Mutations in a minibinder against the ribonuclease P protein component

The target is the ribonuclease P protein component from Alphaproteobacteria.

Target sequence: MANALPSIKIRNDFINIAVKGKFSAQNGLILQAISNLNISKDIKTNKRIGITVTKKVGSAVVRNRCRRRLKAVANEIILYYGKDRADYVLIAKKETFKRKINLLKLDLKKALKELGFYKKFKN

Starting binder sequence: DDDDEEDGELLFIFAAALEEAYDQGINIEEVRSLVRRFAKRLSPGKREKFEARFERKVEKGPDVDELYENVMDIIDEFLEEEEEEE

The two are predicted to dock like this:
């Protein structure tokens, strides 16, 4: 079972990132990010993710699939490549439903780099 | 007018944030505050049209549910205009 990032659950945190955060729109998703220096540095996981899929994207079946795909992509990419002490929200687009999963991962990496939230990490 | 691309994505982001806030409980003043704060991120031309539409349709909304739906309808109208370009 892969590690899972904690979820953003508080209304004000979602609002804060929408109003003040940076965003990058890619073909398969939109990434919002904001630094959250209130998270303790000694917490094992100090990044949080949120997944938002509006009704505009499609039916409940479509939205649930998009949510699952974005959650998987975020837990893989942001866990390893996202800067610490930050909140991330991924927003589904209509393309999220069918876009190849590896392309969604590339979308997210590119978005992280564009926003300055990509860890410069070489091994 | 040449910032339409960013405005469409901003409108989509705002719809997502407002829907989440509404689902968690929000009052009329909070909706008005969010709408005003988010409109400031739109390009000047789109902001002016959006604010005018908001003041006309939701100025006197008697409850939060009606205000929310009216704001979402306005957002949908602007998003439909963005989709015309394919």
């Amino acid at each position: 079972m892969a590690n899972a990032l904690p979820s953003i659950k508080i209304r004000n945190d979602f609002i804060n990132i929408a109003v003040k955060g940076k965003f990058s729109a890619q073909n398969g998703l939109i990434l919002q990010a904001i630094s959250n220096l209130n998270i303790s540095k000694d917490i094992k996981t100090n990044k949080r993710i949120g997944i938002t899929v509006t009704k505009k994207v499609g039916s409940a079946v479509v939205r649930n699939r998009c949510r699952r795909r974005l959650k998987a992509v975020a837990n893989e990419i942001i866990l390893y490549y996202g800067k610490d002490r930050a909140d991330y929200v991924l927003i589904a687009k209509k393309e999220t439903f069918k876009r190849k999963i590896n392309l969604l991962k590339l979308d997210l990496k590119k978005a992280l780099k564009e926003l300055g939230f990509y860890k410069k990490f070489k091994n | 007018d040449d910032d339409d691309e960013e405005d469409g994505e901003l409108l989509f982001i705002f719809a997502a944030a407002l829907e989440e806030a509404y689902d968690q409980g929000i009052n009329i003043e909070e909706v008005r505050s969010l709408v005003r704060r988010f409109a400031k991120r739109l390009s000047p031309g789109k902001r002016e049209k959006f604010e005018a539409r908001f003041e006309r349709k939701v100025e006197k909304g008697p409850d939060v549910d009606e205000l929310y739906e009216n704001v979402m309808d306005i957002i949908d109208e602007f998003l439909e205009e963005e989709e015309e370009e394919e």

All structures and binding outcomes described here are computed predictions, and none comes from an assay.

1. The starting binder serves as the template for Leu10Met + Ala16Asn + Ala21Gln. In its first helix, Leu10 touches target Phe23, Ala16 meets target Thr52 and Ile91, and Ala21 meets target Arg11 and Ile15. Binding-wise, the candidate is predicted to be impaired. No reliable bound arrangement emerges, possibly because two polar amides now face largely nonpolar surfaces.

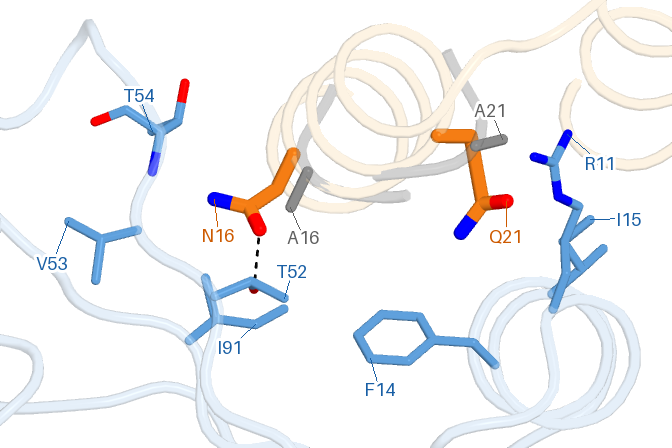
Ala16Asn and Ala21Gln near target Arg11, Ile15, Thr52 and Ile91, with old side chains gray, new ones orange and target residues blue. Dashes in these pictures mark polar contacts in a single prediction; the text follows the consensus of the predictions, so the two can differ.

2. Phe12Tyr + Ala21Ile + Gln24Leu alters Ala21 again, along with Phe12, which lies against target Lys56 and Ile91, and Gln24, which hydrogen-bonds to the target backbone at Lys9 and Arg11. Should the binder carry these mutations, its predicted affinity holds about steady, and the template stays. Tyr12 bonds to the backbone of target Ala92, while Ile21 and Leu24 reach target Phe14. The loss of Gln24's bonds may offset these gains.

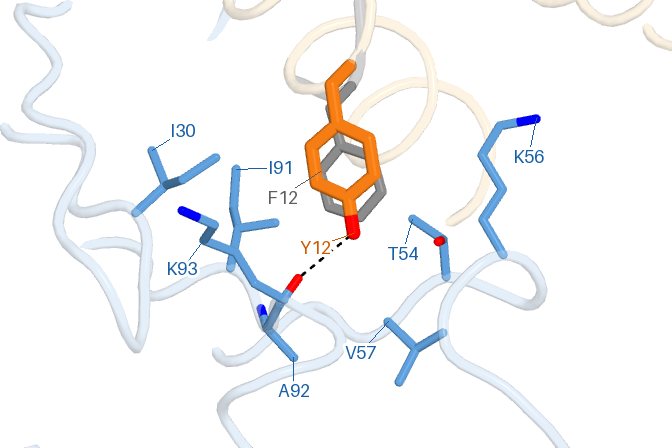
Phe12Tyr among target Ile30, Lys56, Ile91 and Ala92.

3. Next comes Ile13Met + Glu19Asn + Glu20Ile + Leu34Val. Ile13 nestles among target Ala18, Phe23, Ile30 and Ile91. Glu19 grazes target Thr54 and Lys55, Glu20 touches target Phe14, and Leu34, in the second helix, meets target Ile15. The affinity forecast is a decline from the template, with no dependable pose. Replacing a well-seated branched side chain at position 13 is one plausible cause among four.

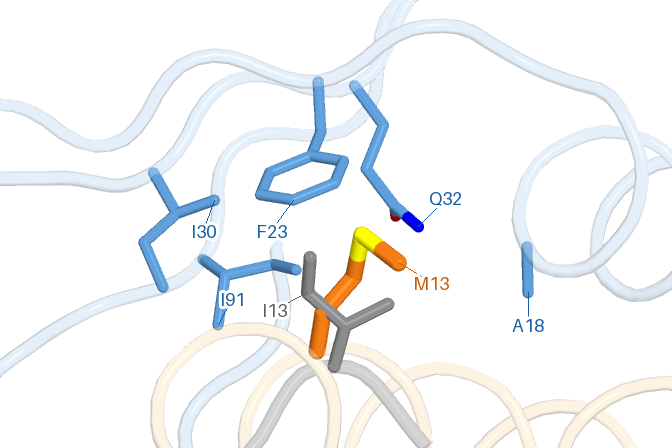
Ile13Met beside target Ala18, Phe23, Ile30 and Ile91.

4. Ala15Glu lengthens a first-helix residue that only brushes target Thr54. For this mutation, the model expects binding to rise, and the candidate becomes the template. Glu15 lies along target Lys56 and forms a salt bridge with it. Reaching this lysine probably explains the gain, whether through charge or through contact with its hydrocarbon stem.

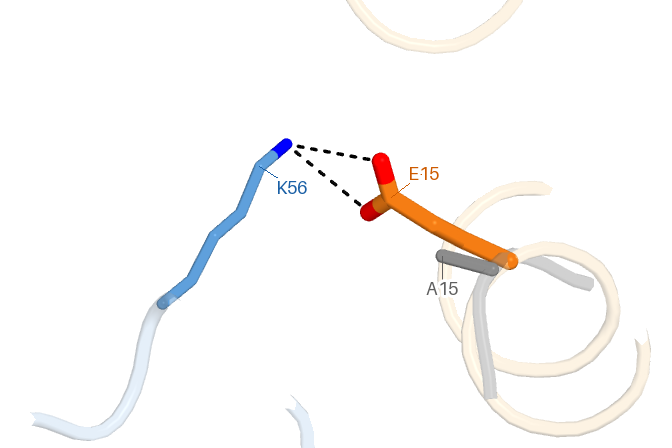
Ala15Glu next to target Lys56.

5. In Leu10Trp + Phe12Val + Gln24Tyr, the outgoing Leu10 touches target Phe23, Phe12 covers target Ile30 and Ile91, and Gln24 bonds to the target backbone at Lys9 and Arg11. The set is predicted to render the binder less potent at binding than the template. The model cannot place it with confidence. Valine may underfill the ring's site, or the new aromatics may crowd theirs.

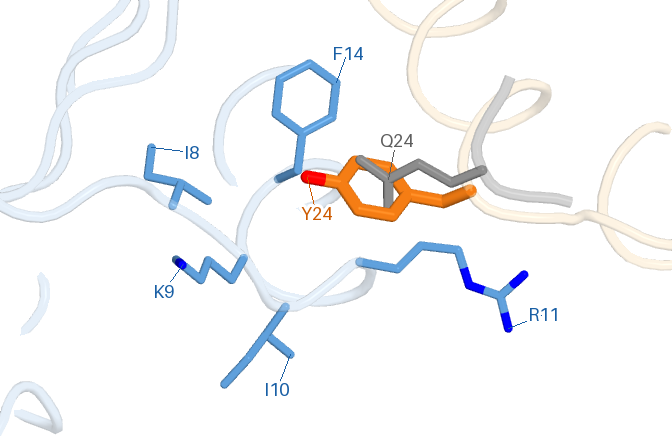
Gln24Tyr near target Lys9, Ile10, Arg11 and Phe14.

6. Glu9Tyr + Glu30Met + Arg37Met removes three charges. Glu9 rests on target Phe23 and Ala25. In the second helix, Glu30 pairs with target Arg11, and Arg37 touches target Val19 near the like-charged Lys20. By prediction, the combination impairs binding. No trustworthy complex results, and the broken salt bridge to target Arg11 is a reasonable suspect.

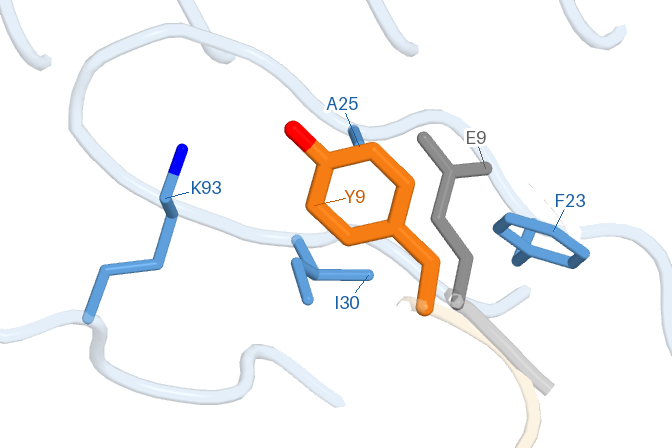
Glu9Tyr near target Phe23, Ala25, Ile30 and Lys93.

7. Arg37Met + Arg41Met replaces two arginines that touch target Val19. Arg41 also hydrogen-bonds to the backbone of target Ala18, Val19 and Gly21, where a helix ends. Binding-wise, the variant is predicted to be severely impaired, and its pose is uncertain. Arginine suits the exposed carbonyls at a helix end, and methionine cannot donate such bonds, so Arg41 is probably the greater loss.

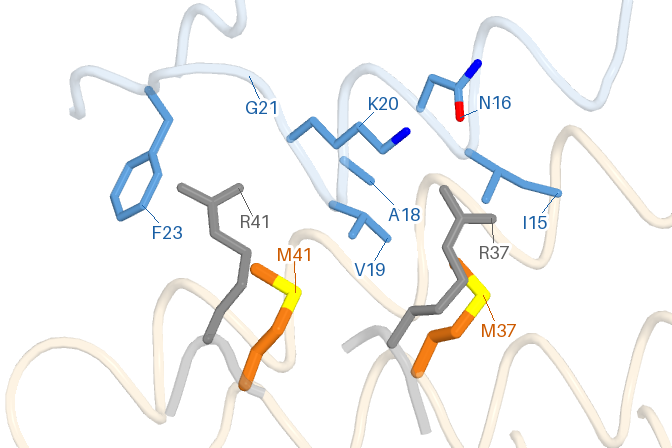
Arg37Met and Arg41Met beside target Ala18, Val19, Lys20 and Gly21.

8. Glu15Met + Gln24Leu + Ile26Ala affects Glu15's salt bridge to target Lys56, Gln24's bonds to the target backbone, and loop residue Ile26, which touches target Arg11. Should the binder carry all three, its affinity is expected to fall. Met15 still touches target Lys56, Leu24 meets target Phe14 and bonds to Arg11 only through its own backbone, and Ala26 scarcely reaches that arginine. Thinner contact around target Arg11, which Ile26's neighbor in space Ala21 also stops touching, may add to the cost of the lost polar pairings.

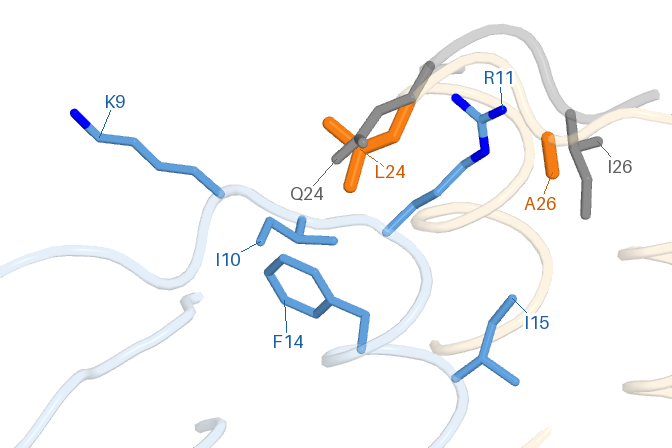
Gln24Leu and Ile26Ala near target Lys9, Arg11 and Phe14.

9. Glu15Phe + Glu20Gln neutralizes Glu15, the partner of target Lys56, and Glu20, which lies against target Phe14 and Thr52. The affinity forecast shows no real departure from the template, which is retained. Phe15 covers target Thr54 and Lys56, and Gln20 hydrogen-bonds to target Thr52, while Gln24 loses its bonds to the target backbone. The new contacts apparently make up for these and the salt bridge.

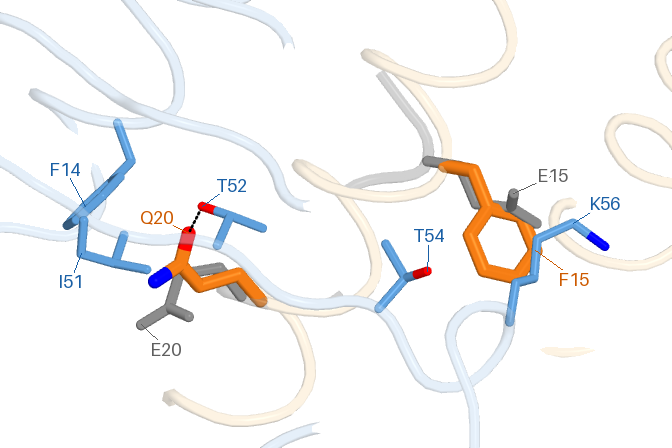
Glu15Phe and Glu20Gln with target Phe14, Thr52, Thr54 and Lys56.

10. Glu6Arg + Glu9Thr + Ala21Ile changes two glutamates resting on target Phe23 and the alanine facing target Arg11 and Ile15. For this candidate, the model expects binding to rise, making it the new template. Arg6 and Thr9 both keep contact with target Phe23, Thr9 also meets target Ile30, and Ile21 extends to target Phe14. Fuller nonpolar packing may be responsible, though no mutation is tested alone.

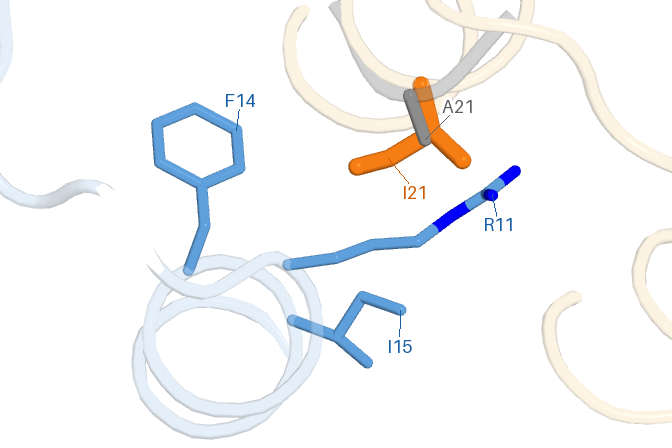
Ala21Ile against target Arg11, Phe14 and Ile15.

11. Glu15Phe + Glu81Pro combines a change at the salt bridge to target Lys56 with one in the binder's tail, where Glu81 has no lasting target contact. The pair is predicted to render the binder more potent at binding, and both are carried forward. Phe15 spreads over target Thr54 and Lys56, suggesting that a broad surface can replace the charge. Pro81 stays clear of the target, so contacts cannot explain any share it has.

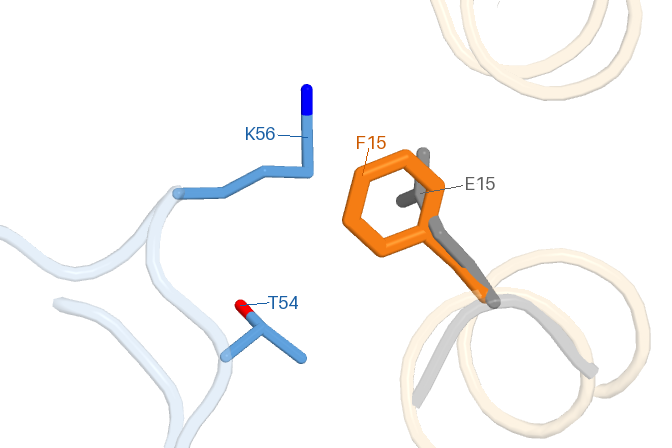
Glu15Phe beside target Thr54 and Lys56.

12. In Glu20Gln + Ile26Ala + Leu34Phe + Leu79Met, the outgoing Leu34 touches target Ile15, while Glu20, Ile26 and fourth-helix Leu79 only skim target Thr52, Arg11 and Lys56, respectively. The set probably improves binding, according to the model, and enters the template. Phe34 spans target Ile15, Ala18 and Val19, Gln20 bonds to target Thr52 and meets Phe14, and Met79 reaches target Lys56. Ala26 remains marginal. Better coverage of the target helix's nonpolar face is a likely contributor.

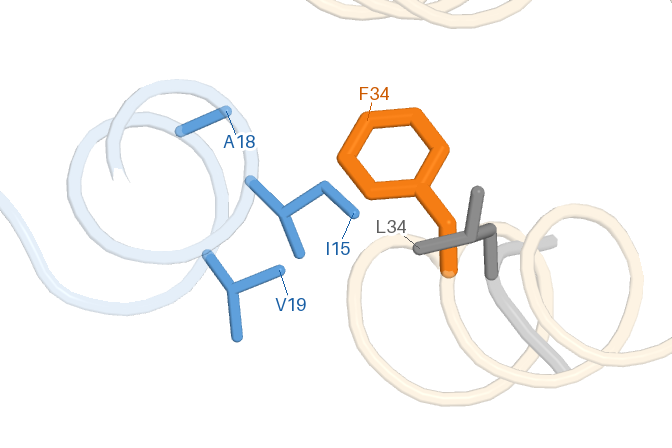
Leu34Phe facing target Ile15, Ala18 and Val19.

13. Phe12Leu + Ala16Asn + Glu30Lys alters the ring lying across target Ile30, Thr54 and Ile91, the alanine against target Thr54, and the acid paired with target Arg11. Binding-wise, this candidate is predicted to be greatly impaired. Leu12 retains only target Ile30, and Lys30 turns to target Asn12 and Ile15. Asn16 gains a hydrogen bond to target Thr52, but this seems too little to repay the lost ring and salt bridge.

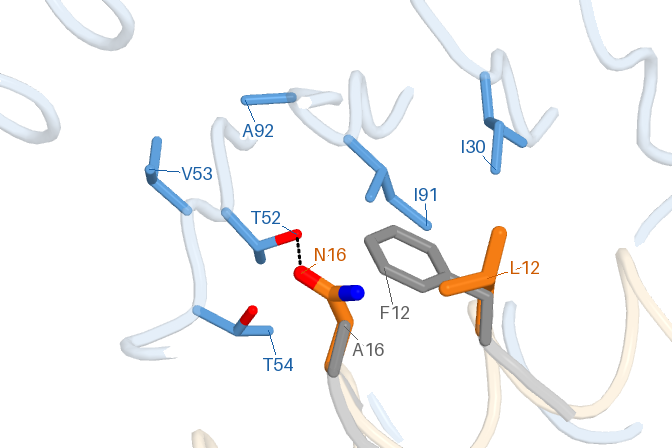
Phe12Leu and Ala16Asn near target Ile30, Thr52, Thr54 and Ile91.

14. Glu30Trp changes only the binder's salt-bridge partner for target Arg11. Should the binder carry it, affinity is expected to fall. Trp30 leans on target Asn12 and Ile15 and leaves the arginine. This single mutation suggests that the charge pair is worth more here than added bulk, in keeping with the methionine and lysine candidates.

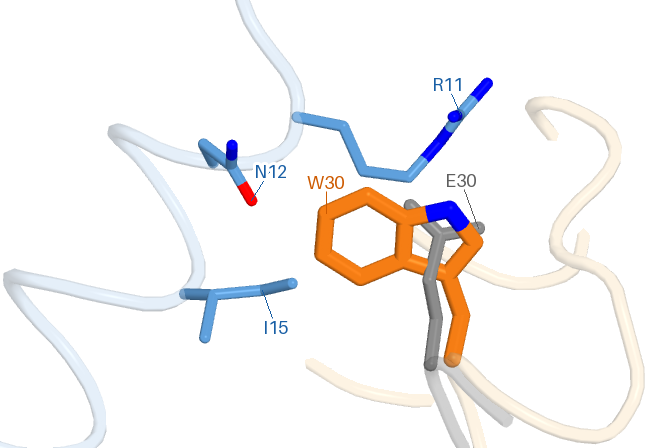
Glu30Trp near target Arg11, Asn12 and Ile15.

15. Phe12Tyr + Ala17Val + Pro62Gly involves the ring over target Ile30, Thr54 and Ile91, an alanine just short of firm contact with target Ala18, and a loop proline with no stable target contact. The affinity forecast is an improvement, and the candidate becomes the template. Tyr12 keeps the ring's contacts and hydrogen-bonds to the backbone of target Ala92, Val17 settles against target Ala18, and Gly62 stays off the interface. Both interface changes plausibly help by extending an existing fit.

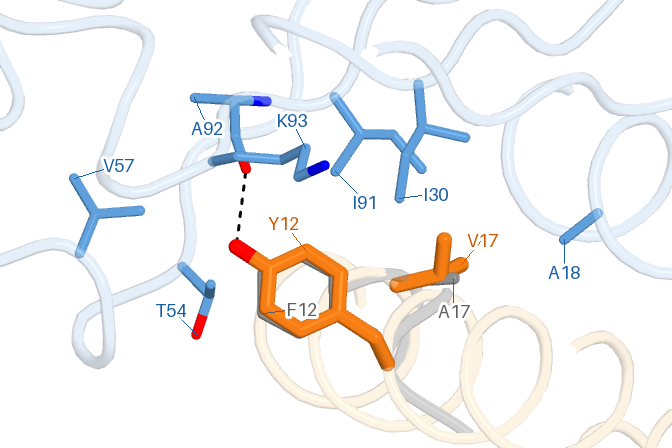
Phe12Tyr and Ala17Val with target Ala18, Ile30, Ile91 and Ala92.

16. Arg6Lys + Tyr12Val + Arg37His + Phe38Leu changes that tyrosine, Arg6 on target Phe23, Phe38 on target Ala18, and Arg37, which touches target Val19 and bonds to target Asn16. For this set, the model expects binding to fall, so the template stands. Val12 reaches only target Ile30, His37 loses the hydrogen bond, and Lys6 and Leu38 make only faint contact. The smaller side chains probably leave the interface underfilled.

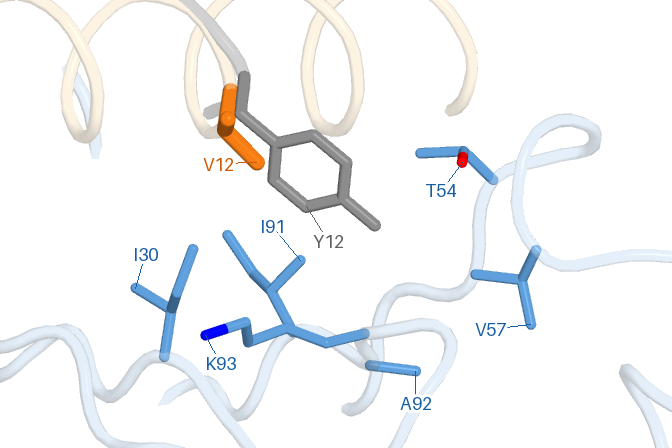
Tyr12Val near target Ile30, Thr54, Ile91 and Ala92.

17. In Ile13Val + Ala16Gly + Met79His, the outgoing Ile13 touches target Phe23, Ile30 and Ile91, Ala16 meets target Thr54, and Met79 lies along target Lys56. These mutations are predicted to render the binder far less potent at binding. Val13 loses target Phe23, Gly16 hardly meets the surface, and His79 disengages. Gaps in the central packing are the likely cost, and glycine may also loosen the first helix.

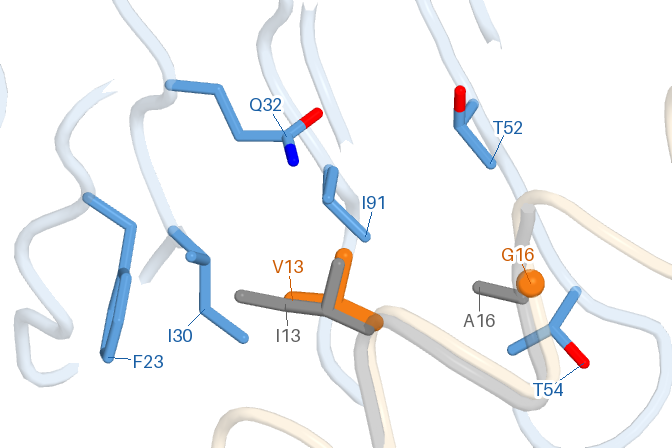
Ile13Val and Ala16Gly near target Phe23, Ile30, Thr54 and Ile91.

18. Phe15Met + Val17Ala + Asp23Glu + Arg37Gln alters Phe15 on target Lys56, Val17 on target Ala18, Asp23 in a salt bridge with target Lys55, and Arg37, bonded to target Asn16. The computed verdict is that they impair binding, and none is kept. Met15 holds contact with target Lys56, but Ala17 and Glu23 only graze their partners, and Gln37 loses the hydrogen bond. Several small losses probably add up.

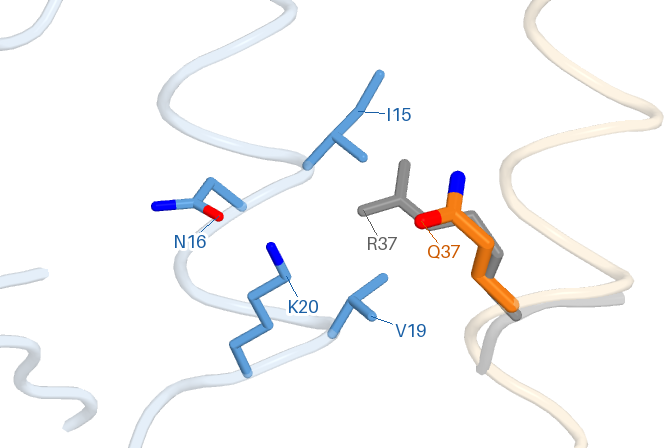
Arg37Gln near target Asn16, Val19 and Lys20.

Candidate 15 is the best overall, with a confidently modelled interface and predicted binding far better than that of the starting binder.

Final binder sequence: DDDDERDGTLLYIFFAVLEQIYDQGANIEEVRSFVRRFAKRLSPGKREKFEARFERKVEKGGDVDELYENVMDIIDEFMEPEEEEE

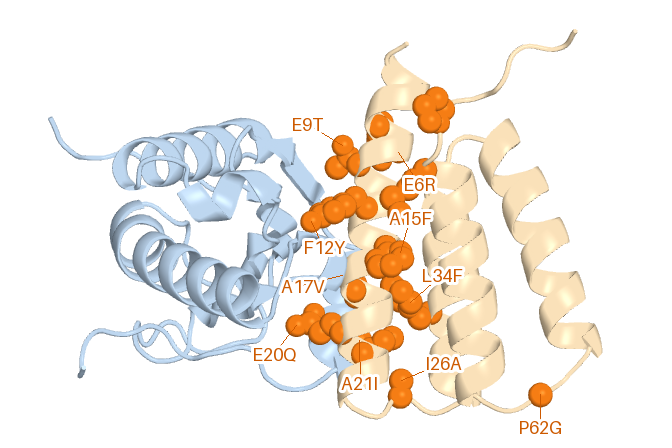
The whole final complex, with the target pale blue, the binder pale orange and side chains that differ from the start as orange spheres.

The predictions favor a first helix that fills the target's nonpolar surface around Phe23, Ile30 and Ile91. That means an aromatic ring at binder position 12, with tyrosine able to bond to the backbone of target Ala92, isoleucine at 13 and alanine at 16. Phenylalanine or glutamate at binder position 15 reaches target Lys56. Binder Val17, Ile21 and Phe34 cover the target helix from Phe14 to Val19.

Around this packing, the favored polar partners are binder Glu30 for target Arg11, Arg41 for the backbone at the target helix's end, Arg37 for target Asn16, Gln20 for target Thr52, and Asp23 and Asp76 for target Lys55 and Lys56. The predictions discourage shrinking binder positions 12 and 13, placing asparagine or glycine at 16, removing the acid at 30, and exchanging the two second-helix arginines for methionine. Only Ala15Glu and Glu30Trp are tested singly, so the other preferences are inferred from combinations and contacts.